The target is the bacterial transcriptional repressor NrdR.

Target sequence: MRCPSCGNPESKVVDSRPSEDGTAIRRRRECLECGRRFTTYERLGDNPLIVIKADGSSEAYDRQKLMRGLLNAAAKRPIGPEQIASLIDSIEAELRNASRNEIGSKDLGDMVLVRLAKLDDVAYVRFASVYKDFRNVEEFAAALEGLR

Starting minibinder sequence: SPVKIFRELVEIYYDLLDVDESLEGEEKRITRKAESKMRQVILYLLKKGGFTEEQKKEADELIKKLEERAKELDPEQRKEVEEFIEKYKKLMAQ

Predicted complex (target, then binder):
Amino acid sequence: MRCPSCGNPESKVVDSRPSEDGTAIRRRRECLECGRRFTTYERLGDNPLIVIKADGSSEAYDRQKLMRGLLNAAAKRPIGPEQIASLIDSIEAELRNASRNEIGSKDLGDMVLVRLAKLDDVAYVRFASVYKDFRNVEEFAAALEGLR
Amino acid sequence: SPVKIFRELVEIYYDLLDVDESLEGEEKRITRKAESKMRQVILYLLKKGGFTEEQKKEADELIKKLEERAKELDPEQRKEVEEFIEKYKKLMAQ
Repeated sequence: MRCPSCGNPESKVVDSRPSEDGTAIRRRRECLECGRRFTTYERLGDNPLIVIKADGSSEAYDRQKLMRGLLNAAAKRPIGPEQIASLIDSIEAELRNASRNEIGSKDLGDMVLVRLAKLDDVAYVRFASVYKDFRNVEEFAAALEGLR
Repeated sequence: SPVKIFRELVEIYYDLLDVDESLEGEEKRITRKAESKMRQVILYLLKKGGFTEEQKKEADELIKKLEERAKELDPEQRKEVEEFIEKYKKLMAQ
């Protein structure tokens, strides 16, 4: 980080502590050239994941939107909110490990369906019928045969 | 076997009908969309054929259970199930 007074890129850390909300590290720095003290905040570097829809439009990935869709699909089924949260956590972990900045909505839906197939057939069918756009009945039938 | 797949899909359809009764709003809407898709898939598999006479008897028993369940459904769902059963009977009569 360059000194705000002289532009020198070298400084020493004289104090470090978590920010009040715990989302960053607040550091007090001293410029090695001019001695000016200044404060920096170090945050996790994070590029938003973009979801590309079938029509070519895009939107930011929204965990709460995905959660709502899964809760609707799981309504009155023996699937708890913790199981749904764990399902979403595993998707997010896979996307982070792949260092992806973009994903197609169809591919995201496939990641959900693979996991739902292991939890509940009714929730799978509800989610597939609304959130994954099968082009025809043959494609849907093939997906359902794959559940076995 | 084609009758095994048929049985499993009819069981999923039956479960959709069961949860539908206790649902409202968006959850009910997606459930009814799933019901419609399941009817289409089941009829598609029947059109492909390949059932032996013994398998047809098993399929008829599953459909009888569905027919009895339909008597307890709201009028809209009952109409949809009865129309599905009529299409089933026409296909199996061939």

Nothing here is measured: every structure and every effect on binding is a computed prediction.

## Design 1: A34S

True or false: A34S in the binder strengthens predicted binding to the target.

True, it improves. On the binder's second helix, A34 lies against target V125 and R126. Serine gives up V125, keeps R126 and forms a hydrogen bond with target S129. Its small hydroxyl probably helps by reaching a polar partner with little added bulk. This design becomes the parent sequence.

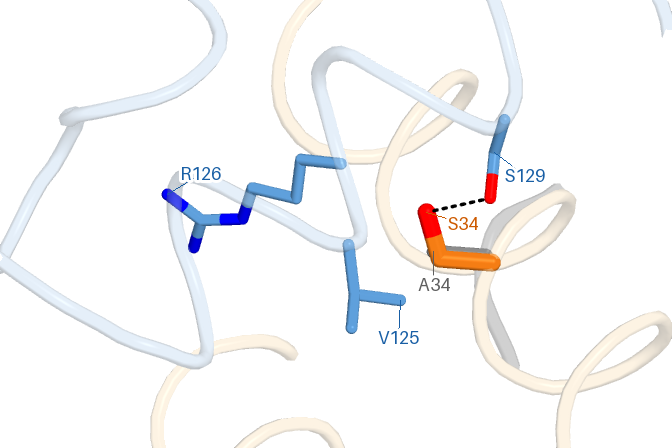
A34S beside target V125, R126 and S129, with the old side chain gray, the new one orange and target residues blue. Each close-up shows one of several predicted models, with close polar atoms joined by dashes; some don't hold up in repeat predictions, and the text doesn't count them.

## Design 2: L16M

Does predicted binding get better or worse with L16M?

Much worse, most likely. L16, on the binder's first helix, rests against target V122, and methionine also reaches V125. Elsewhere, binder L23 gains target A75, while binder K33 loses target S129. These modest shifts do not explain so large a drop. The parent sequence stays.

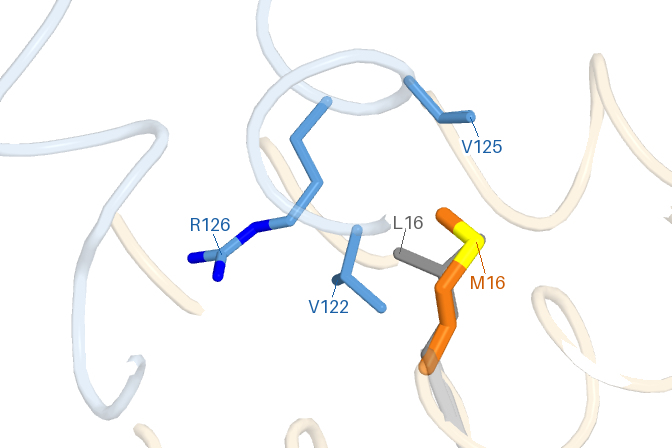
L16M with target V122, V125 and R126.

## Design 3: L16M and L23E

What is the expected effect of L16M together with L23E?

They are expected to diminish binding greatly. Methionine again touches target V122 and V125. In the binder's loop, L23 lies against target K76, whereas glutamate finds no steady partner. Binder T31 also loses its hydrogen bond to target R126, and binder K33 and V41 leave target S129 and L144, respectively. Since L16M is already costly alone, glutamate's share is unclear. Neither is kept.

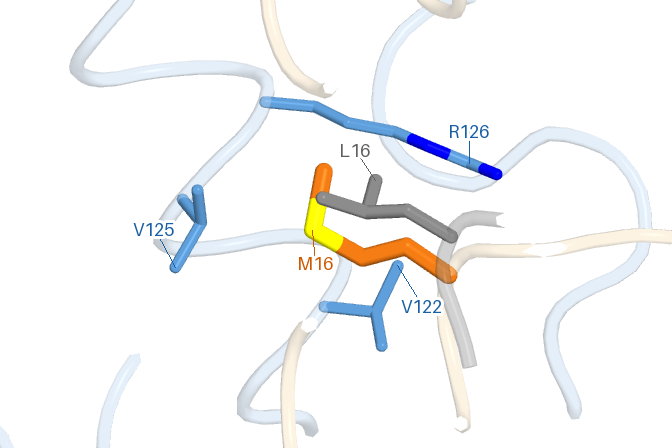
L16M near target V122, V125 and R126.

## Design 4: K33H and K37I

Are K33H and K37I harmful or helpful to the modelled complex?

Neither; together they are roughly neutral. On the second helix, H33 keeps lysine's contact with target S129 and adds a hydrogen bond to its backbone. I37 meets target S129 and F140 as K37 does, suggesting that a hydrocarbon chain can supply this packing. Binder I5 and K48 gain contact with target E145, but binder V41 loses target L144. The parent sequence is retained.

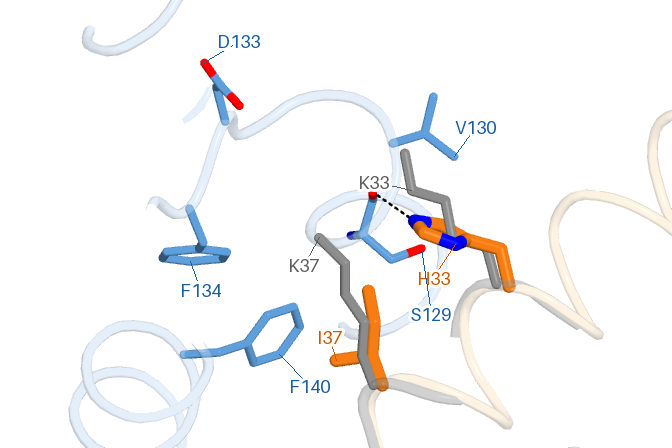
K33H and K37I with target S129, V130, D133, F134 and F140.

## Design 5: L45I

True or false: L45I strengthens predicted binding.

False; it is essentially unchanged. L45, on the second helix, only grazes target E145, and isoleucine makes no lasting contact. Exchanging similar hydrophobic side chains at the fringe of the interface probably puts little at stake. Leucine stays.

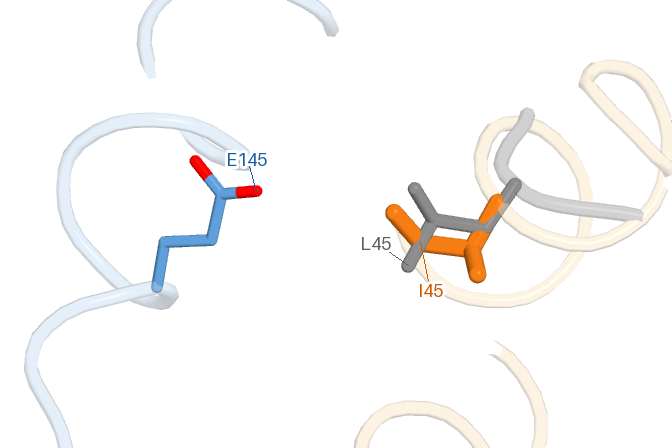
L45I beside target E145.

## Design 6: V19D

Does predicted binding get better or worse with V19D?

Most likely neither. V19, on the first helix, touches target K76. Aspartate preserves that contact and adds salt bridges to target R77 and R126. An acid complements this basic patch, but the cost of stripping water from the charges may cancel their attraction. The replacement is not carried forward.

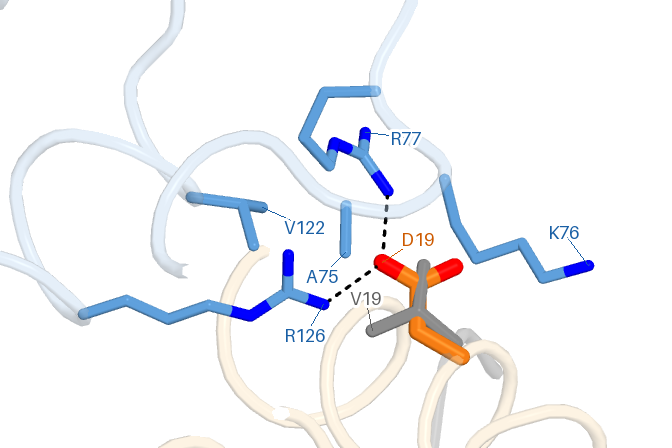
V19D with target A75, K76, R77, V122 and R126.

## Design 7: L16F

What is the expected effect of L16F on binding?

It is expected to diminish binding sharply. Leucine sits against target V122, but the phenylalanine design cannot be placed reliably on the target, so its contacts are unknown. A rigid aromatic ring may be too bulky here. The parent sequence keeps L16.

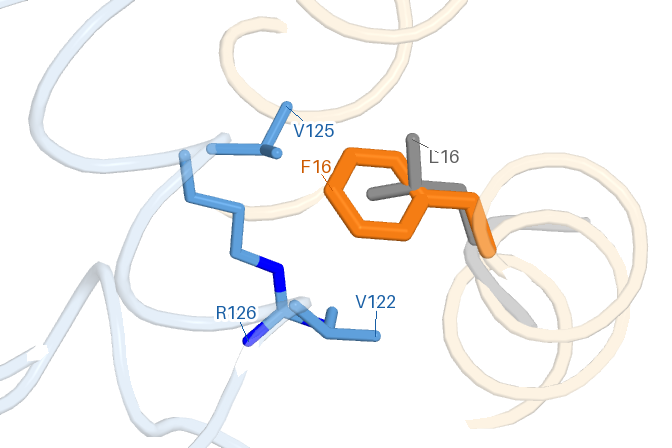
L16F laid onto the parent's pose, with target V122, V125 and R126.

## Design 8: S34P

Is S34P harmful or helpful to the modelled complex?

Very harmful. Proline touches target V125, R126 and S129 but lacks serine's hydrogen bond to S129. Binder L16 gains target R126, while binder V19, E27 and I30 lose target K76, A75 and N72, respectively. Proline cannot donate a backbone hydrogen bond and may distort the second helix, which would account for these wider losses. S34 stays.

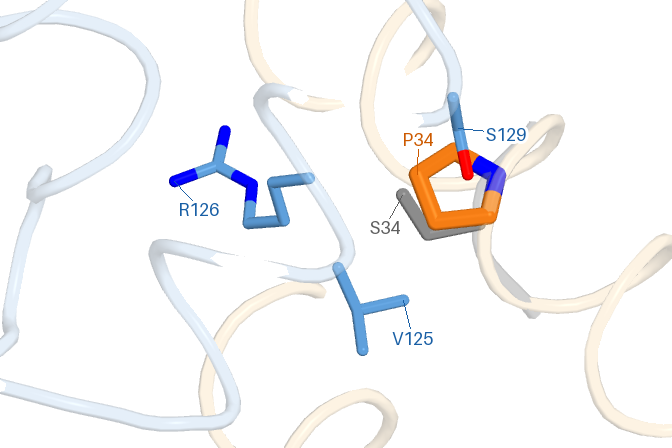
S34P with target V125, R126 and S129.

## Design 9: V41S and Y44F

True or false: V41S with Y44F strengthens predicted binding.

False; it gets weaker. On the second helix, V41 fits against a hydrophobic patch of target V137, F140, A141 and L144, of which serine retains only A141. F44 preserves tyrosine's contacts with target V137, E138 and A141, and binder K48 gains a salt bridge to target E145. Lost packing at binder position 41 is a plausible cause, though the replacements are not tested separately. Both are dropped.

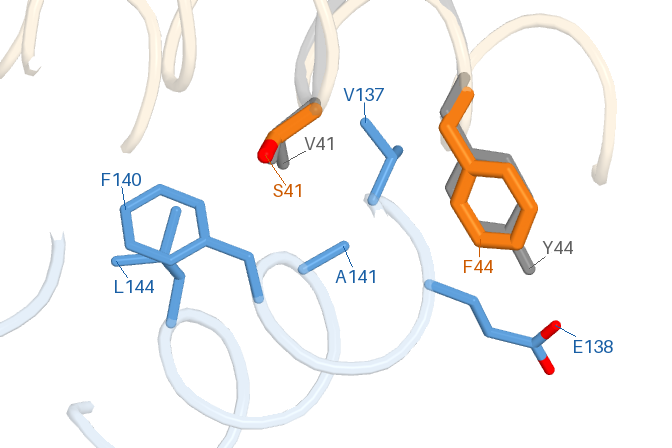
V41S and Y44F with target V137, E138, F140, A141 and L144.

## Design 10: L16W and L45N

Does predicted binding get better or worse with L16W and L45N?

Far worse, most likely. In the parent, L16 meets target V122 and L45 brushes target E145; with the replacements, no dependable arrangement of the complex emerges. Crowding by tryptophan would agree with the L16F result, but asparagine, which tends to destabilize helices, may contribute. Neither is kept.

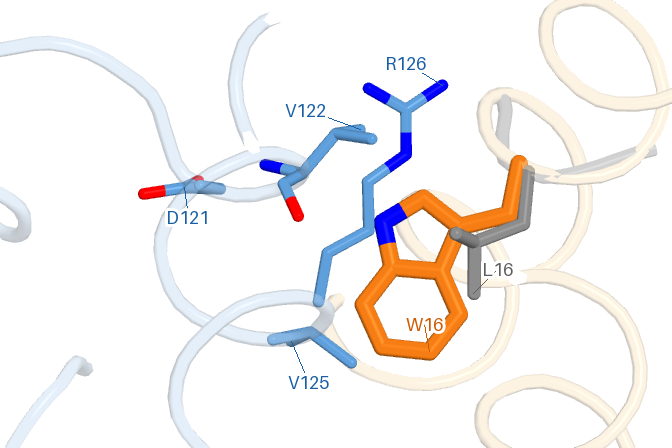
L16W laid onto the parent's pose, with target D121, V122, V125 and R126.

## Design 11: I12A

What effect is I12A expected to have on binding?

It is expected to weaken binding greatly. I12, on the first helix, nestles against target D121 and V125. With alanine, the binder's placement is too uncertain to assign contacts. A lone methyl group probably leaves unfilled the space that isoleucine occupies. I12 is retained.

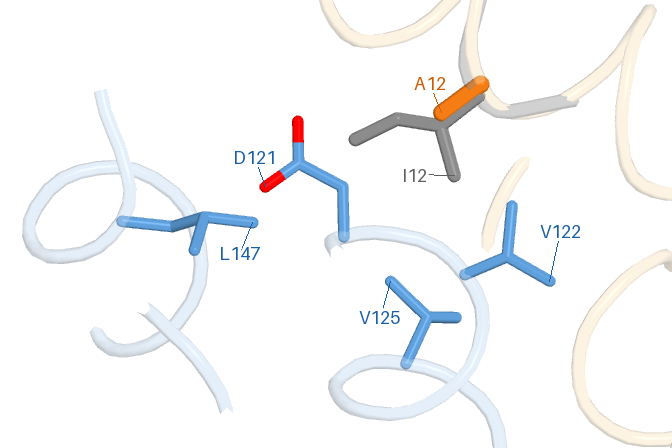
I12A laid onto the parent's pose, with target D121, V122, V125 and L147.

## Design 12: I30L and Y44F

Are I30L and Y44F harmful or helpful to the modelled complex?

Harmful. I30, on the second helix, spans target N72 and V130, while leucine reaches only V130. F44 again keeps tyrosine's partners. Binder V19 loses target K76, and binder L16 gains target R126. Leucine's different branching may fit less well, but both designs containing Y44F fare worse, so the missing hydroxyl could also matter. The parent sequence stays.

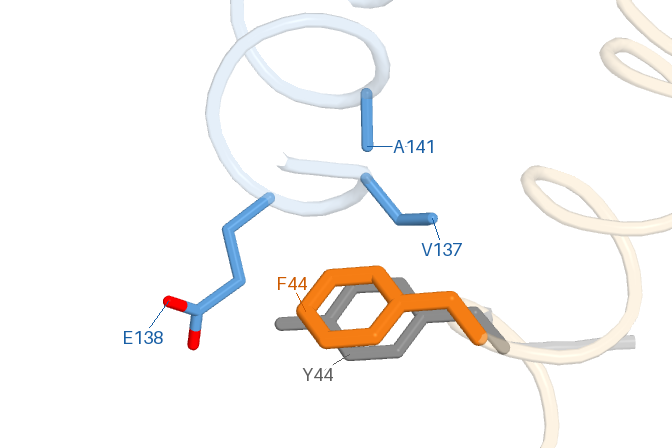
Y44F with target V137, E138 and A141.

## Design 13: L23E

True or false: L23E alone strengthens predicted binding.

False; it gets much weaker. This loop residue trades its packing against target K76 for a salt bridge with target R126. Binder S22 gains a backbone hydrogen bond to target K76 and binder L16 reaches R126, but binder E27, I30 and K33 lose target A75, N72 and S129, respectively. Leucine may help seat the loop and neighboring helix in a way the charge pair cannot. L23 stays.

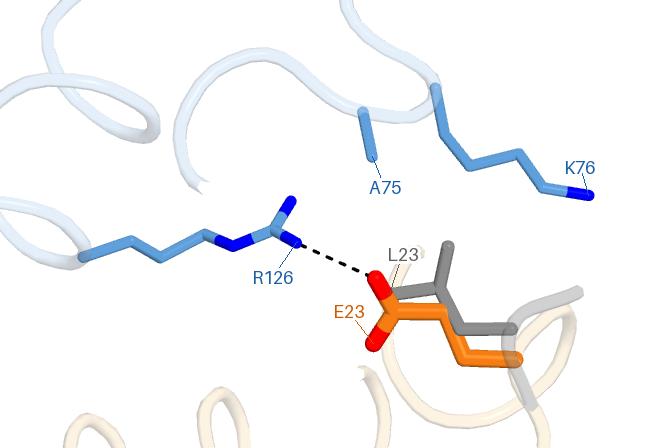
L23E with target A75, K76 and R126.

## Design 14: E8N and D15E

Does predicted binding get better or worse with E8N and D15E?

Better, most likely. Both lie on the first helix. N8 touches target R148, as E8 does. E15 keeps aspartate's contact with target V122 and adds salt bridges to target R77 and R148. Binder I5 and I12 gain target E145 and R148, respectively, while binder K33 loses target S129. Glutamate's longer reach is a plausible explanation, though neither replacement is tested alone. Both join A34S in the parent sequence.

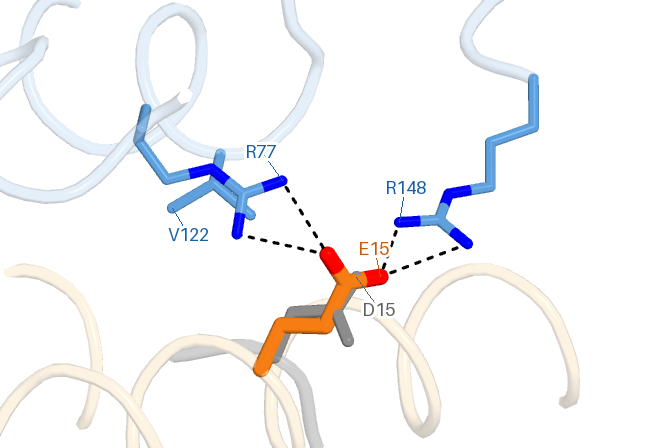
D15E with target R77, V122 and R148.

## Design 15: L23Y and Q40Y

What is the expected effect of L23Y with Q40Y?

They are expected to diminish binding greatly. Y23 keeps leucine's contact with target K76 and adds packing and hydrogen bonds with target A75 and R126. Binder position 40, on the second helix, only skims target V137 either way. Other hydrogen bonds appear, but binder V19 and E27 lose target K76 and N72, respectively. The contacts do not readily explain the drop, and neither replacement is kept.

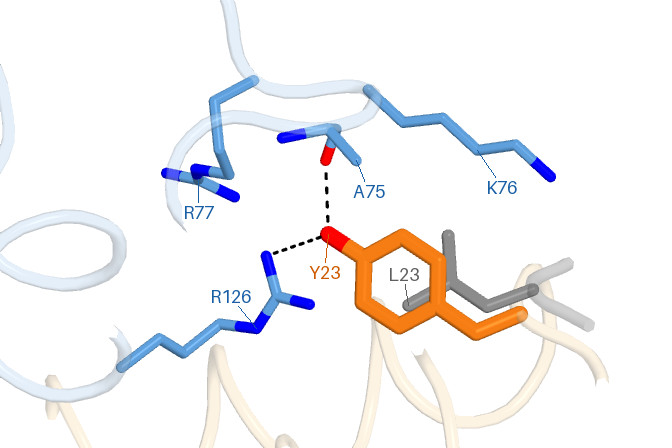
L23Y with target A75, K76, R77 and R126.

## Design 16: L16M

Is L16M harmful or helpful to the modelled complex now that the parent sequence carries N8 and E15?

Neither; it is roughly neutral. Methionine again adds target V125 to leucine's contact with V122. Binder I12 shifts from target V125 to V122, while binder E15 and I5 lose target V122 and E145, respectively. The contrast with design 2 suggests that methionine's cost depends on the surrounding sequence. Leucine stays.

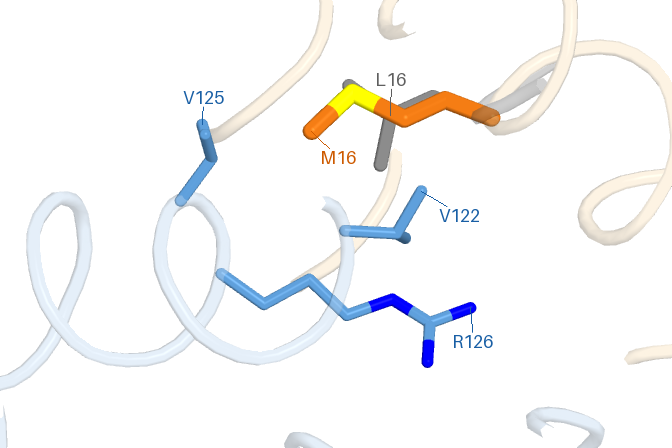
L16M alongside target V122, V125 and R126.

## Design 17: N8D and Y44K

True or false: N8D with Y44K strengthens predicted binding.

False; it gets far weaker. D8 still touches target R148, but K44 keeps only target V137, losing E138 and A141. Binder I5 and I12 also lose target E145 and R148, respectively. Flexible lysine may cover this surface less well than an aromatic ring, although N8D may share responsibility. Both are dropped.

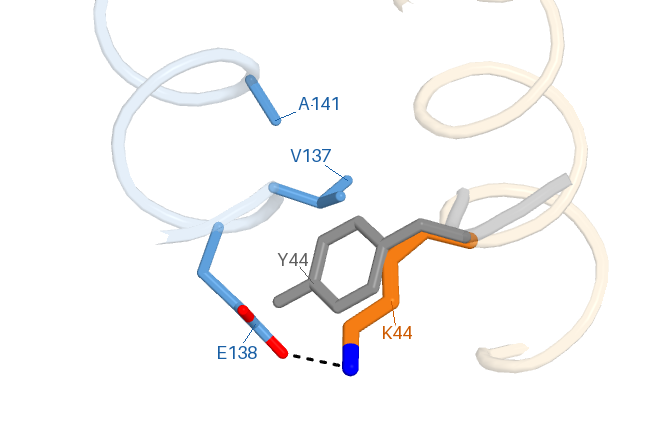
Y44K with target V137, E138 and A141.

## What the predictions favor

The best design overall carries E8N, D15E and A34S, and is predicted to bind better than the start, with a confidently modelled interface.

Final sequence: SPVKIFRNLVEIYYELLDVDESLEGEEKRITRKSESKMRQVILYLLKKGGFTEEQKKEADELIKKLEERAKELDPEQRKEVEEFIEKYKKLMAQ

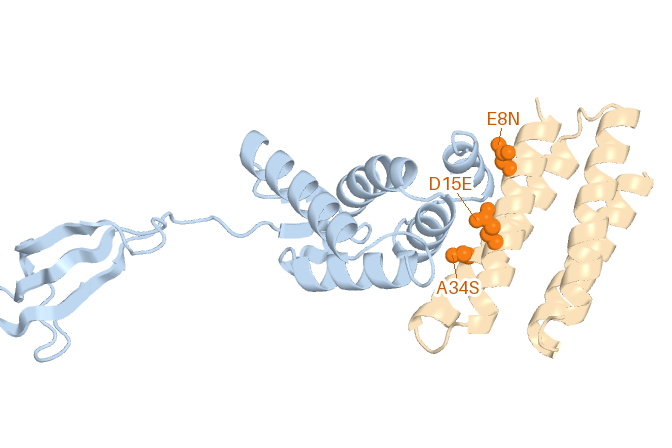
The final complex, with the target pale blue, the binder pale orange and side chains that differ from the start as orange spheres.

The predictions favor hydrophobic side chains on both contacting helices. Binder I12 and L16 cover target V125 and V122, binder L9 and M38 meet target L144, and binder V41 and Y44 cover the patch around target V137 and A141. Binder L23 and I30 extend the interface to target K76 and N72. The case for I30, V41 and Y44 rests on paired replacements and is less certain.

Around this packing, they favor a small hydrogen-bonding serine at binder position 34, facing target S129, and, together with N8, a glutamate at binder position 15 that reaches target R77 and R148.

In the binder, they disfavor alanine at 12, aromatic rings at 16, glutamate at 23 and proline at 34, and possibly tyrosine at 23, serine at 41 and lysine at 44. Methionine at 16 is neutral at best. Extra salt bridges or hydrogen bonds do not by themselves ensure better predicted binding; the designs that improve add them while largely preserving the existing packing.